How does a small helical protein grip a surface crowded with arginines and lysines, while also covering the tryptophan and leucine that lie among them? That is the problem posed by this site on heat shock protein 15 from Pseudomonadota. Every structure and binding change here comes from a predictive model, not from measurement.

The target: MSTLSAEKLRIDKWLWAARFFKTRSLAKAAIEGGKVQLGGQRVKVSREIVVGDQLRIRQGWDERDVIVLGLSDQRRGAPEAQALYEETEESIARREQSAQARKLAGGMIDRPPGKPDKRARRQIHRFQNLNDA

The starting minibinder, 78 residues long: DEEDEEEFKEFVEEAENYFKNGKGYLTKEDLKFLLEQISDELEEMIAYAKQKGKFSPKLKKYYNRLLKLYKEVKRELQ

The binder's first helix runs from target R19, R75 and K22 to W61 and R102. Its second helix also meets W61, then passes target K35, L26 and T23.

Does Y18W/F33Y/Q51E bind more tightly or more loosely than the starting design? More tightly, the model predicts. On helix 1, W18 rests against target R102, where tyrosine touched both R102 and W61. On helix 2, Y33 stays against target W61, while E51 keeps target T23 and adds a hydrogen bond to S25. The binder shifts, giving its D1 a salt bridge to target R75, and its E14 and A15 new contacts with W61. No single replacement can claim the credit, and all three enter the running best.

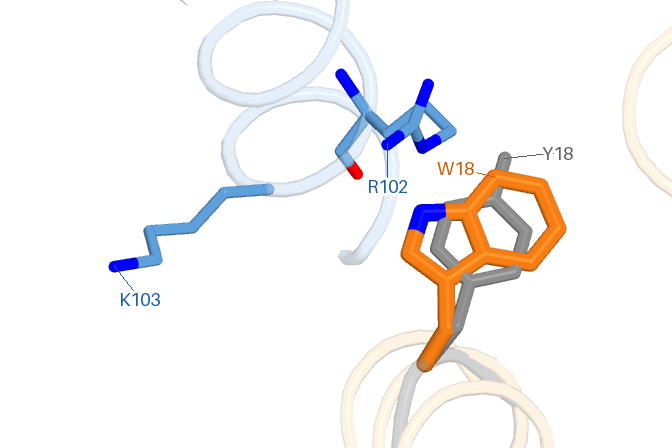
Y18W beside target R102 and K103, with the old side chain gray, the new one orange and the target's residues blue. These views use one predicted model apiece and draw its polar contacts as dashes; some don't hold up in repeat predictions, and the text doesn't count them.

What is the predicted effect of E14D? Negative. This helix 1 glutamate forms a hydrogen bond to target W61 and a salt bridge to R102. Aspartate still touches W61 but makes neither bond, probably because it is one carbon shorter.

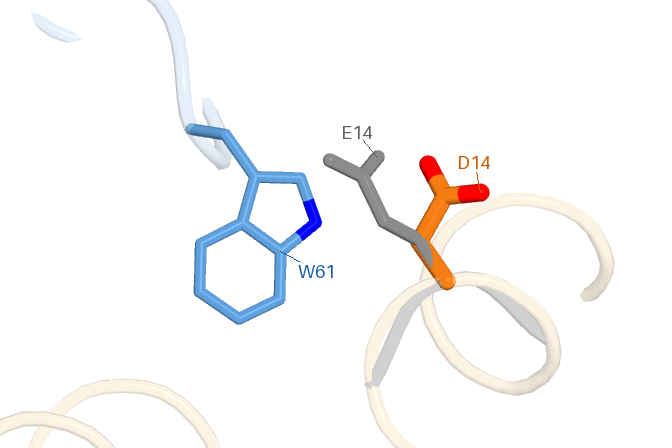
E14D next to target W61, with the old binder overlaid on the new pose.

Would swapping the running best for D4N improve binding? No, the prediction is a large setback. Near the start of helix 1, D4 forms salt bridges with target R19 and R75. Asparagine trades them for a hydrogen bond to R75, and binder D1 loses its own bridge to that arginine. Since the shape hardly changes, the missing charge is the likely cause.

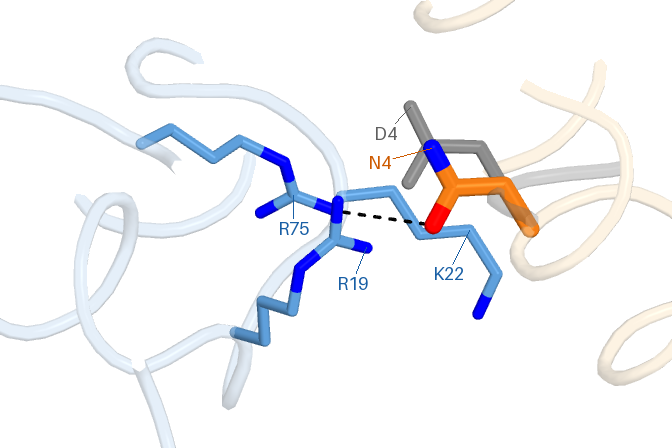
D4N among target R19, K22 and R75.

Does F8Q tighten or loosen the grip? It tightens it in the model, and Q8 joins the running best. Both side chains lie against target K22 from helix 1. A polar amide may suit that charged neighborhood better than a phenyl ring, though the binder also moves and the contacts alone do not explain the gain.

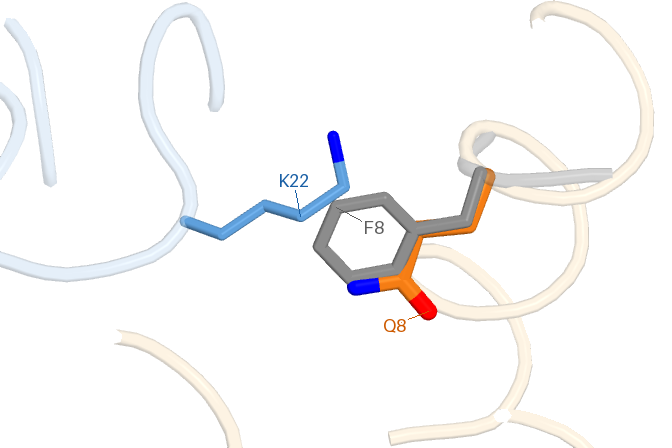
F8Q beside target K22.

What does W18H do to predicted binding? Its effect is strongly negative. Tryptophan lies against target R102, whereas with histidine the model cannot place the binder reliably. The smaller ring may offer too little surface to the arginine.

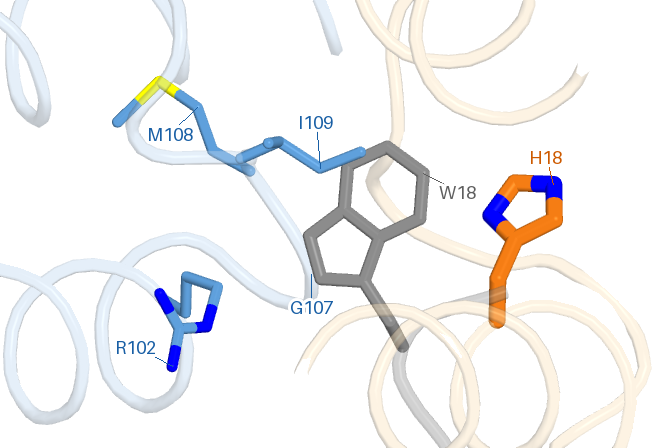
W18H overlaid on the earlier pose, near target R102, M108 and I109.

Would D4M/Y25K/Y33F be an improvement? No, a large computed setback, with no dependable binding arrangement. Methionine removes the charge that paired with target R19 and R75, and lysine replaces a loop tyrosine that touched target F127. Binder Y33 has no stable partner in the running best. Losing D4 is a plausible culprit given D4N, but the three effects cannot be separated.

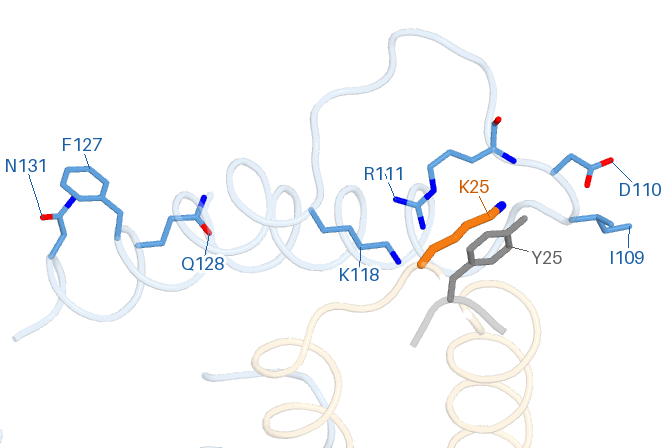
Y25K with nearby target residues, including R111, K118 and F127.

Is A15T/L31K/D40M a tighter or a looser binder? Much looser, by prediction. T15 adds a hydrogen bond to target W61. On helix 2, K31 loses leucine's faint contact with target L130, and M40 only grazes target K35, where aspartate made a salt bridge. That lost pairing may matter, though no replacement is tested alone.

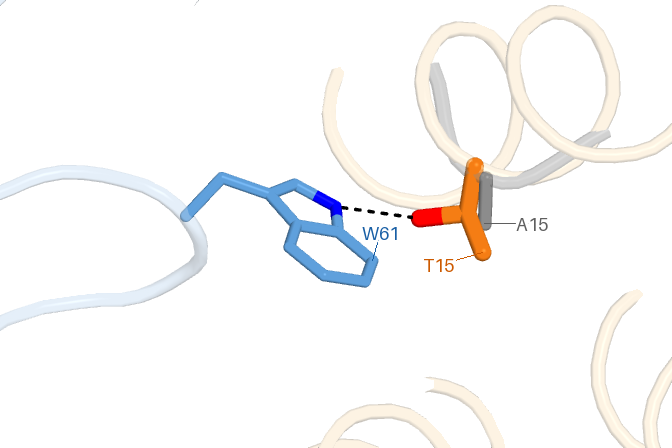
A15T against target W61.

What is the effect of Y33Q? Negative, according to the model. Neither side chain holds a consistent target contact, but the binder shifts and its Y25 leaves target F127. The ring at position 33 may help indirectly, by positioning the binder.

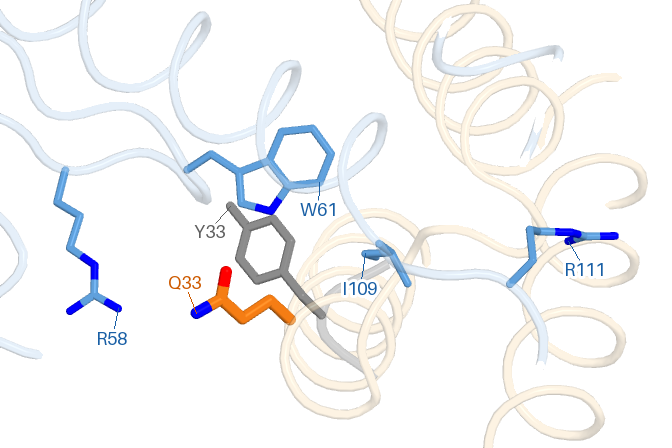
Y33Q near target R58, W61, I109 and R111.

Would E51K improve on the running best? No, it is predicted to be far worse. Glutamate sits against target T23, and with lysine no convincing complex emerges. A positive charge is probably unwelcome so near target K22.

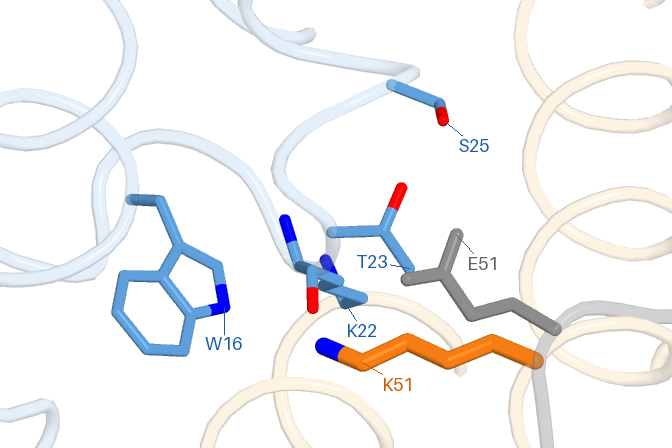
E51K overlaid on the earlier pose, near target K22, T23 and S25.

Does Y33F alone bind more tightly or more loosely? Neither: its predicted binding is about the same, so Y33 stays. Phenylalanine settles against target W61 and I109, while binder Y25 loses target F127. The hydroxyl seems dispensable, which points toward the other two replacements as the trouble in D4M/Y25K/Y33F.

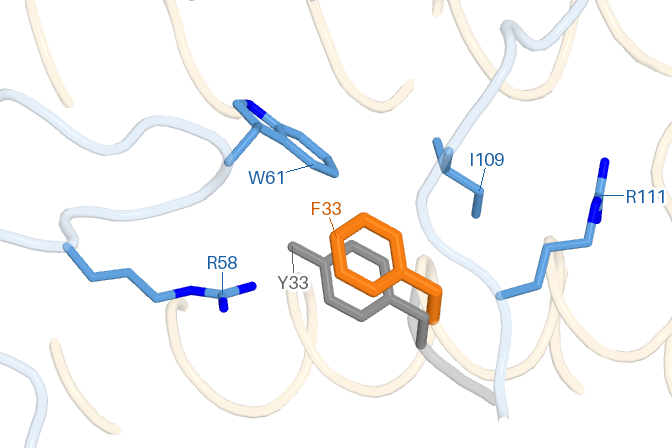
Y33F among target R58, W61, I109 and R111.

How does E3Q/Y33M/E51Q affect binding? Very negatively, in the model. On helix 1, Q3 still touches target A78 but gives up glutamate's hydrogen bond to that backbone and its salt bridge to target R19. Binder D1 also loses target R75. M33 brushes target K115, and Q51 remains against target T23. Removing two acids beside so basic a surface may explain much of the loss.

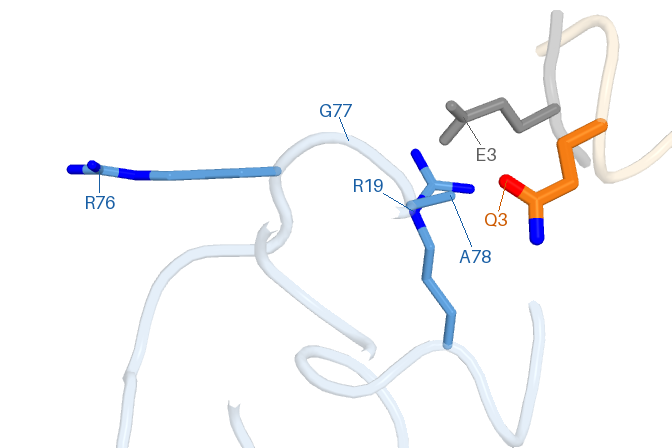
E3Q beside target R19, G77 and A78.

Would Y33M by itself be a step forward? No, a predicted step back. Methionine finds no lasting partner, and as the binder moves, its W18 and Y25 part from target R102 and F127, respectively. The loss is milder than in E3Q/Y33M/E51Q, suggesting that at least one of those acids contributes.

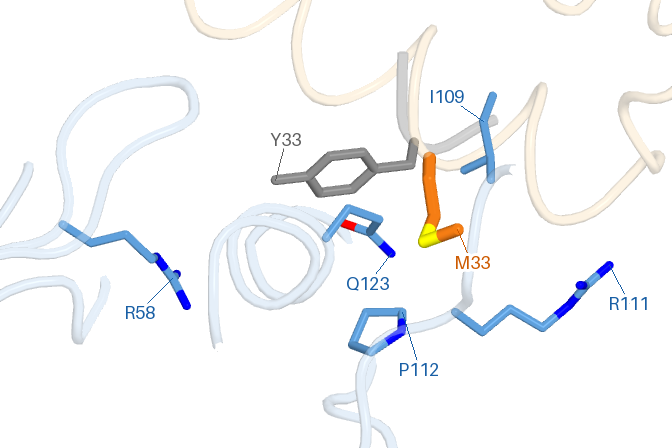
Y33M near target R58, I109 and R111.

Does Q37F strengthen or weaken binding? It weakens it greatly, the model says. This helix 2 glutamine rests on target W61, and phenylalanine reaches G60 and I109 as well. In the shifted complex, binder E29 gains a salt bridge to target R111, while binder Y25 loses target F127. These contacts do not account for so large a drop.

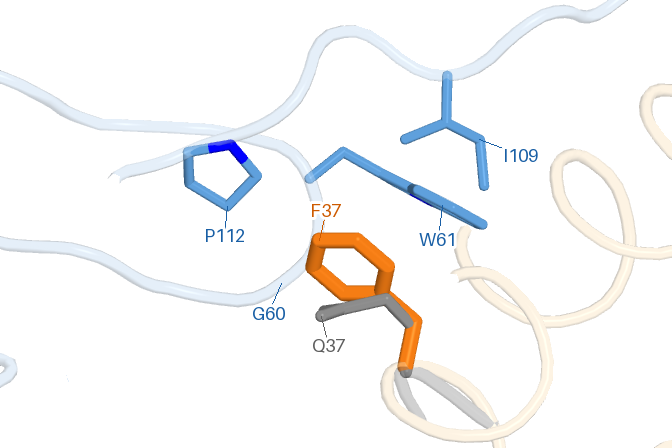
Q37F with target G60, W61 and I109.

What is the computed effect of E44R? Strongly negative. E44 lies against target L26 from helix 2, and with arginine the binder's placement becomes uncertain. Repulsion from nearby target K35 is one possible reason.

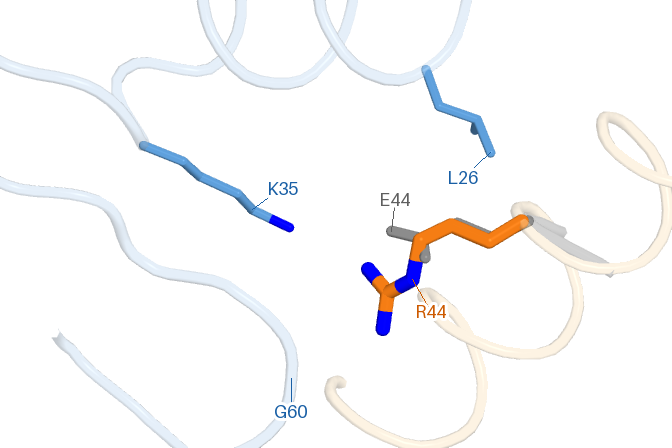
E44R overlaid on the earlier pose, near target L26 and K35.

Would switching to D4P help? No, a major setback is predicted, and the model settles on no reliable complex. Proline cannot replace aspartate's salt bridges to target R19 and R75, and it may also disturb the local backbone.

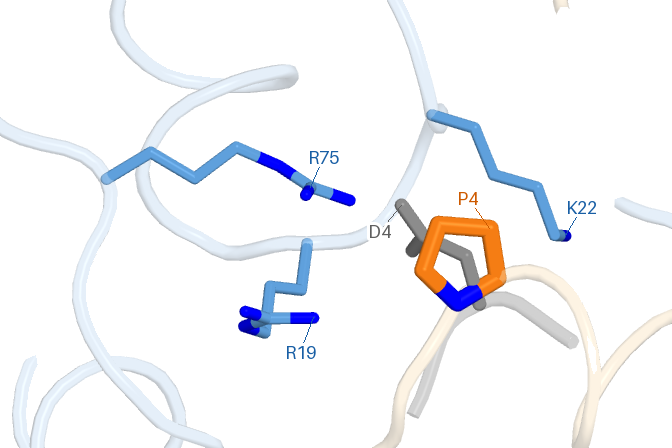
D4P overlaid on the earlier pose, among target R19, K22 and R75.

Does D4F/E14R/Y33S hold on more tightly or more loosely? Far more loosely, by prediction, with no trustworthy arrangement to inspect. The variant removes the acid facing target R19 and R75, puts a positive charge where E14 paired with target R102, and drops the ring at binder position 33. Each could hurt, but their shares are unknown.

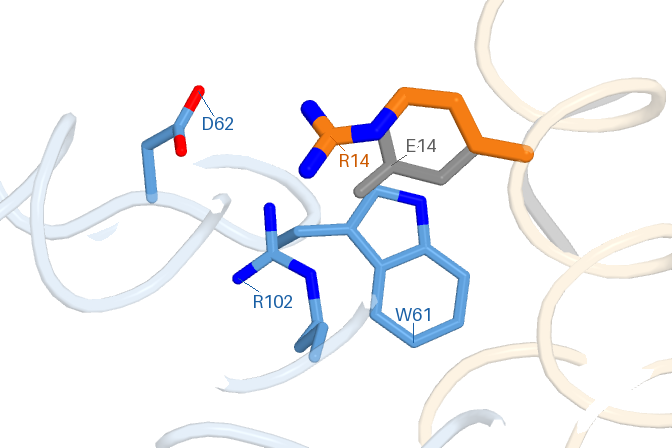
E14R overlaid on the earlier pose, near target W61, D62 and R102.

How does Q37R affect predicted binding? Positively, and R37 enters the running best. Like glutamine, arginine lies against target W61, but it also brings its charge close to target R58. An arginine can interact favorably with a tryptophan ring, which may outweigh that repulsion and would be an option that phenylalanine, being uncharged, lacks in the same form.

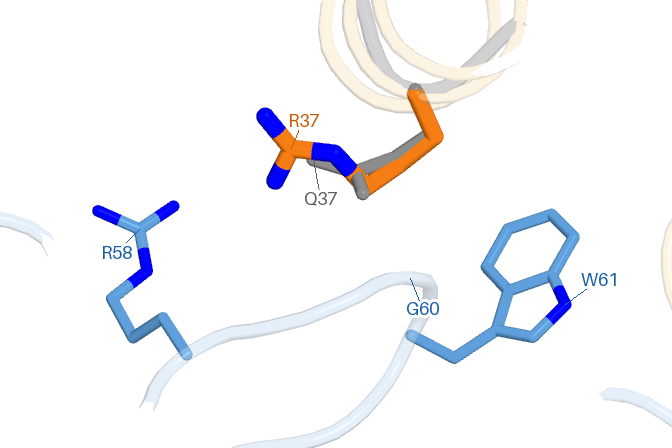
Q37R beside target R58, G60 and W61.

Would trading the running best for E44V pay off? No, the model expects a large loss. Valine makes only glancing contact with target L26, where glutamate sat snugly. The shifted binder gains contacts, including a salt bridge from its D4 to target K22, but its D1 loses both target R19 and R75.

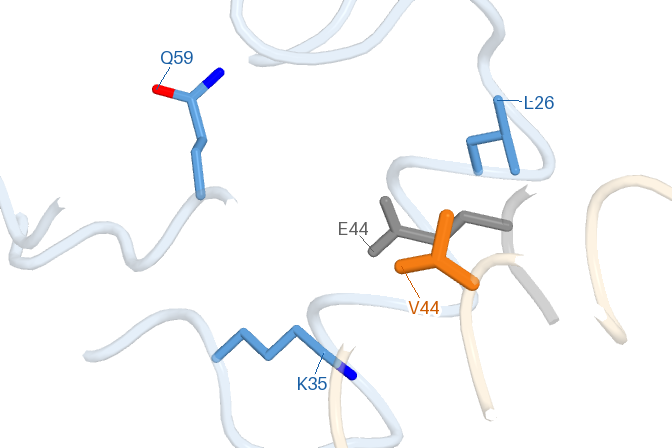
E44V near target L26, K35 and Q59.

Does E44L bind more tightly or more loosely? Much more loosely, as modelled. Leucine also just skims target L26, and binder D1 again loses its salt bridges despite new contacts elsewhere. With arginine, valine and leucine all faring badly, glutamate's charge probably matters here, even though its direct partner is hydrophobic.

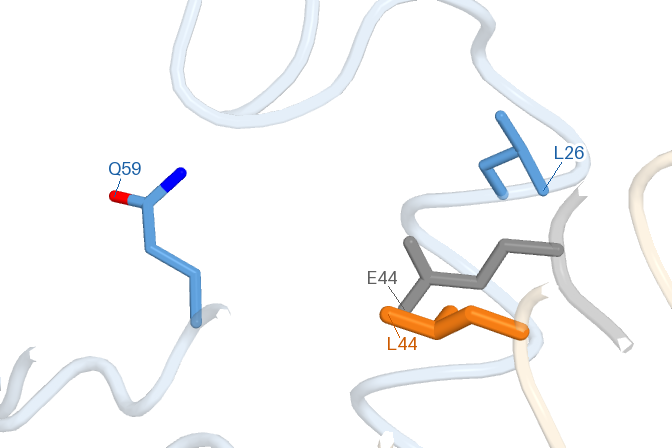
E44L beside target L26 and Q59.

The best design overall carries F8Q/Y18W/F33Y/Q37R/Q51E. Its interface is modelled with confidence, and it is predicted to bind far better than the starting design.

Its sequence: DEEDEEEQKEFVEEAENWFKNGKGYLTKEDLKYLLERISDELEEMIAYAKEKGKFSPKLKKYYNRLLKLYKEVKRELQ

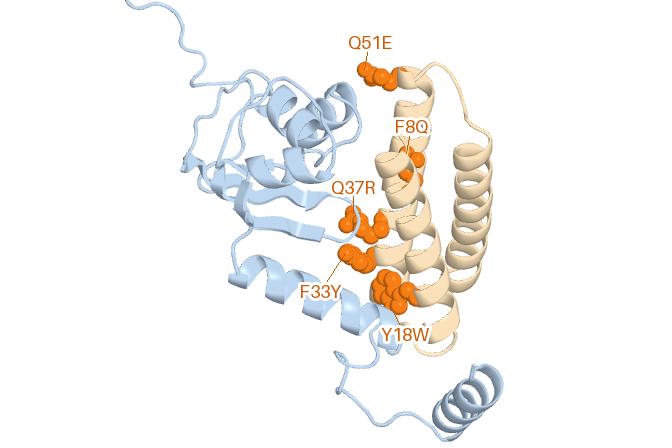
The final complex, with the target pale blue, the binder pale orange and the side chains that differ from the start as orange spheres.

So what does this target want? The predictions favor a binder with acids facing its basic patches. Binder D1, E3 and D4 engage the target's R19 and R75 patch, while E7 pairs with target K22 and D40 with target K35. Glutamate is favored at binder position 14, where its length reaches target R102, and at positions 44 and 51, beside target L26 and T23.

Around target W61, the favored design gathers F11, A15, W18, Y33, L34 and R37. The predictions prefer a large ring at binder position 18, tyrosine or phenylalanine at 33, and arginine at 37, along with glutamine over phenylalanine at 8. They argue against neutralizing or reversing the interface acids, shortening E14, or assuming that a hydrophobic target residue needs a hydrophobic partner.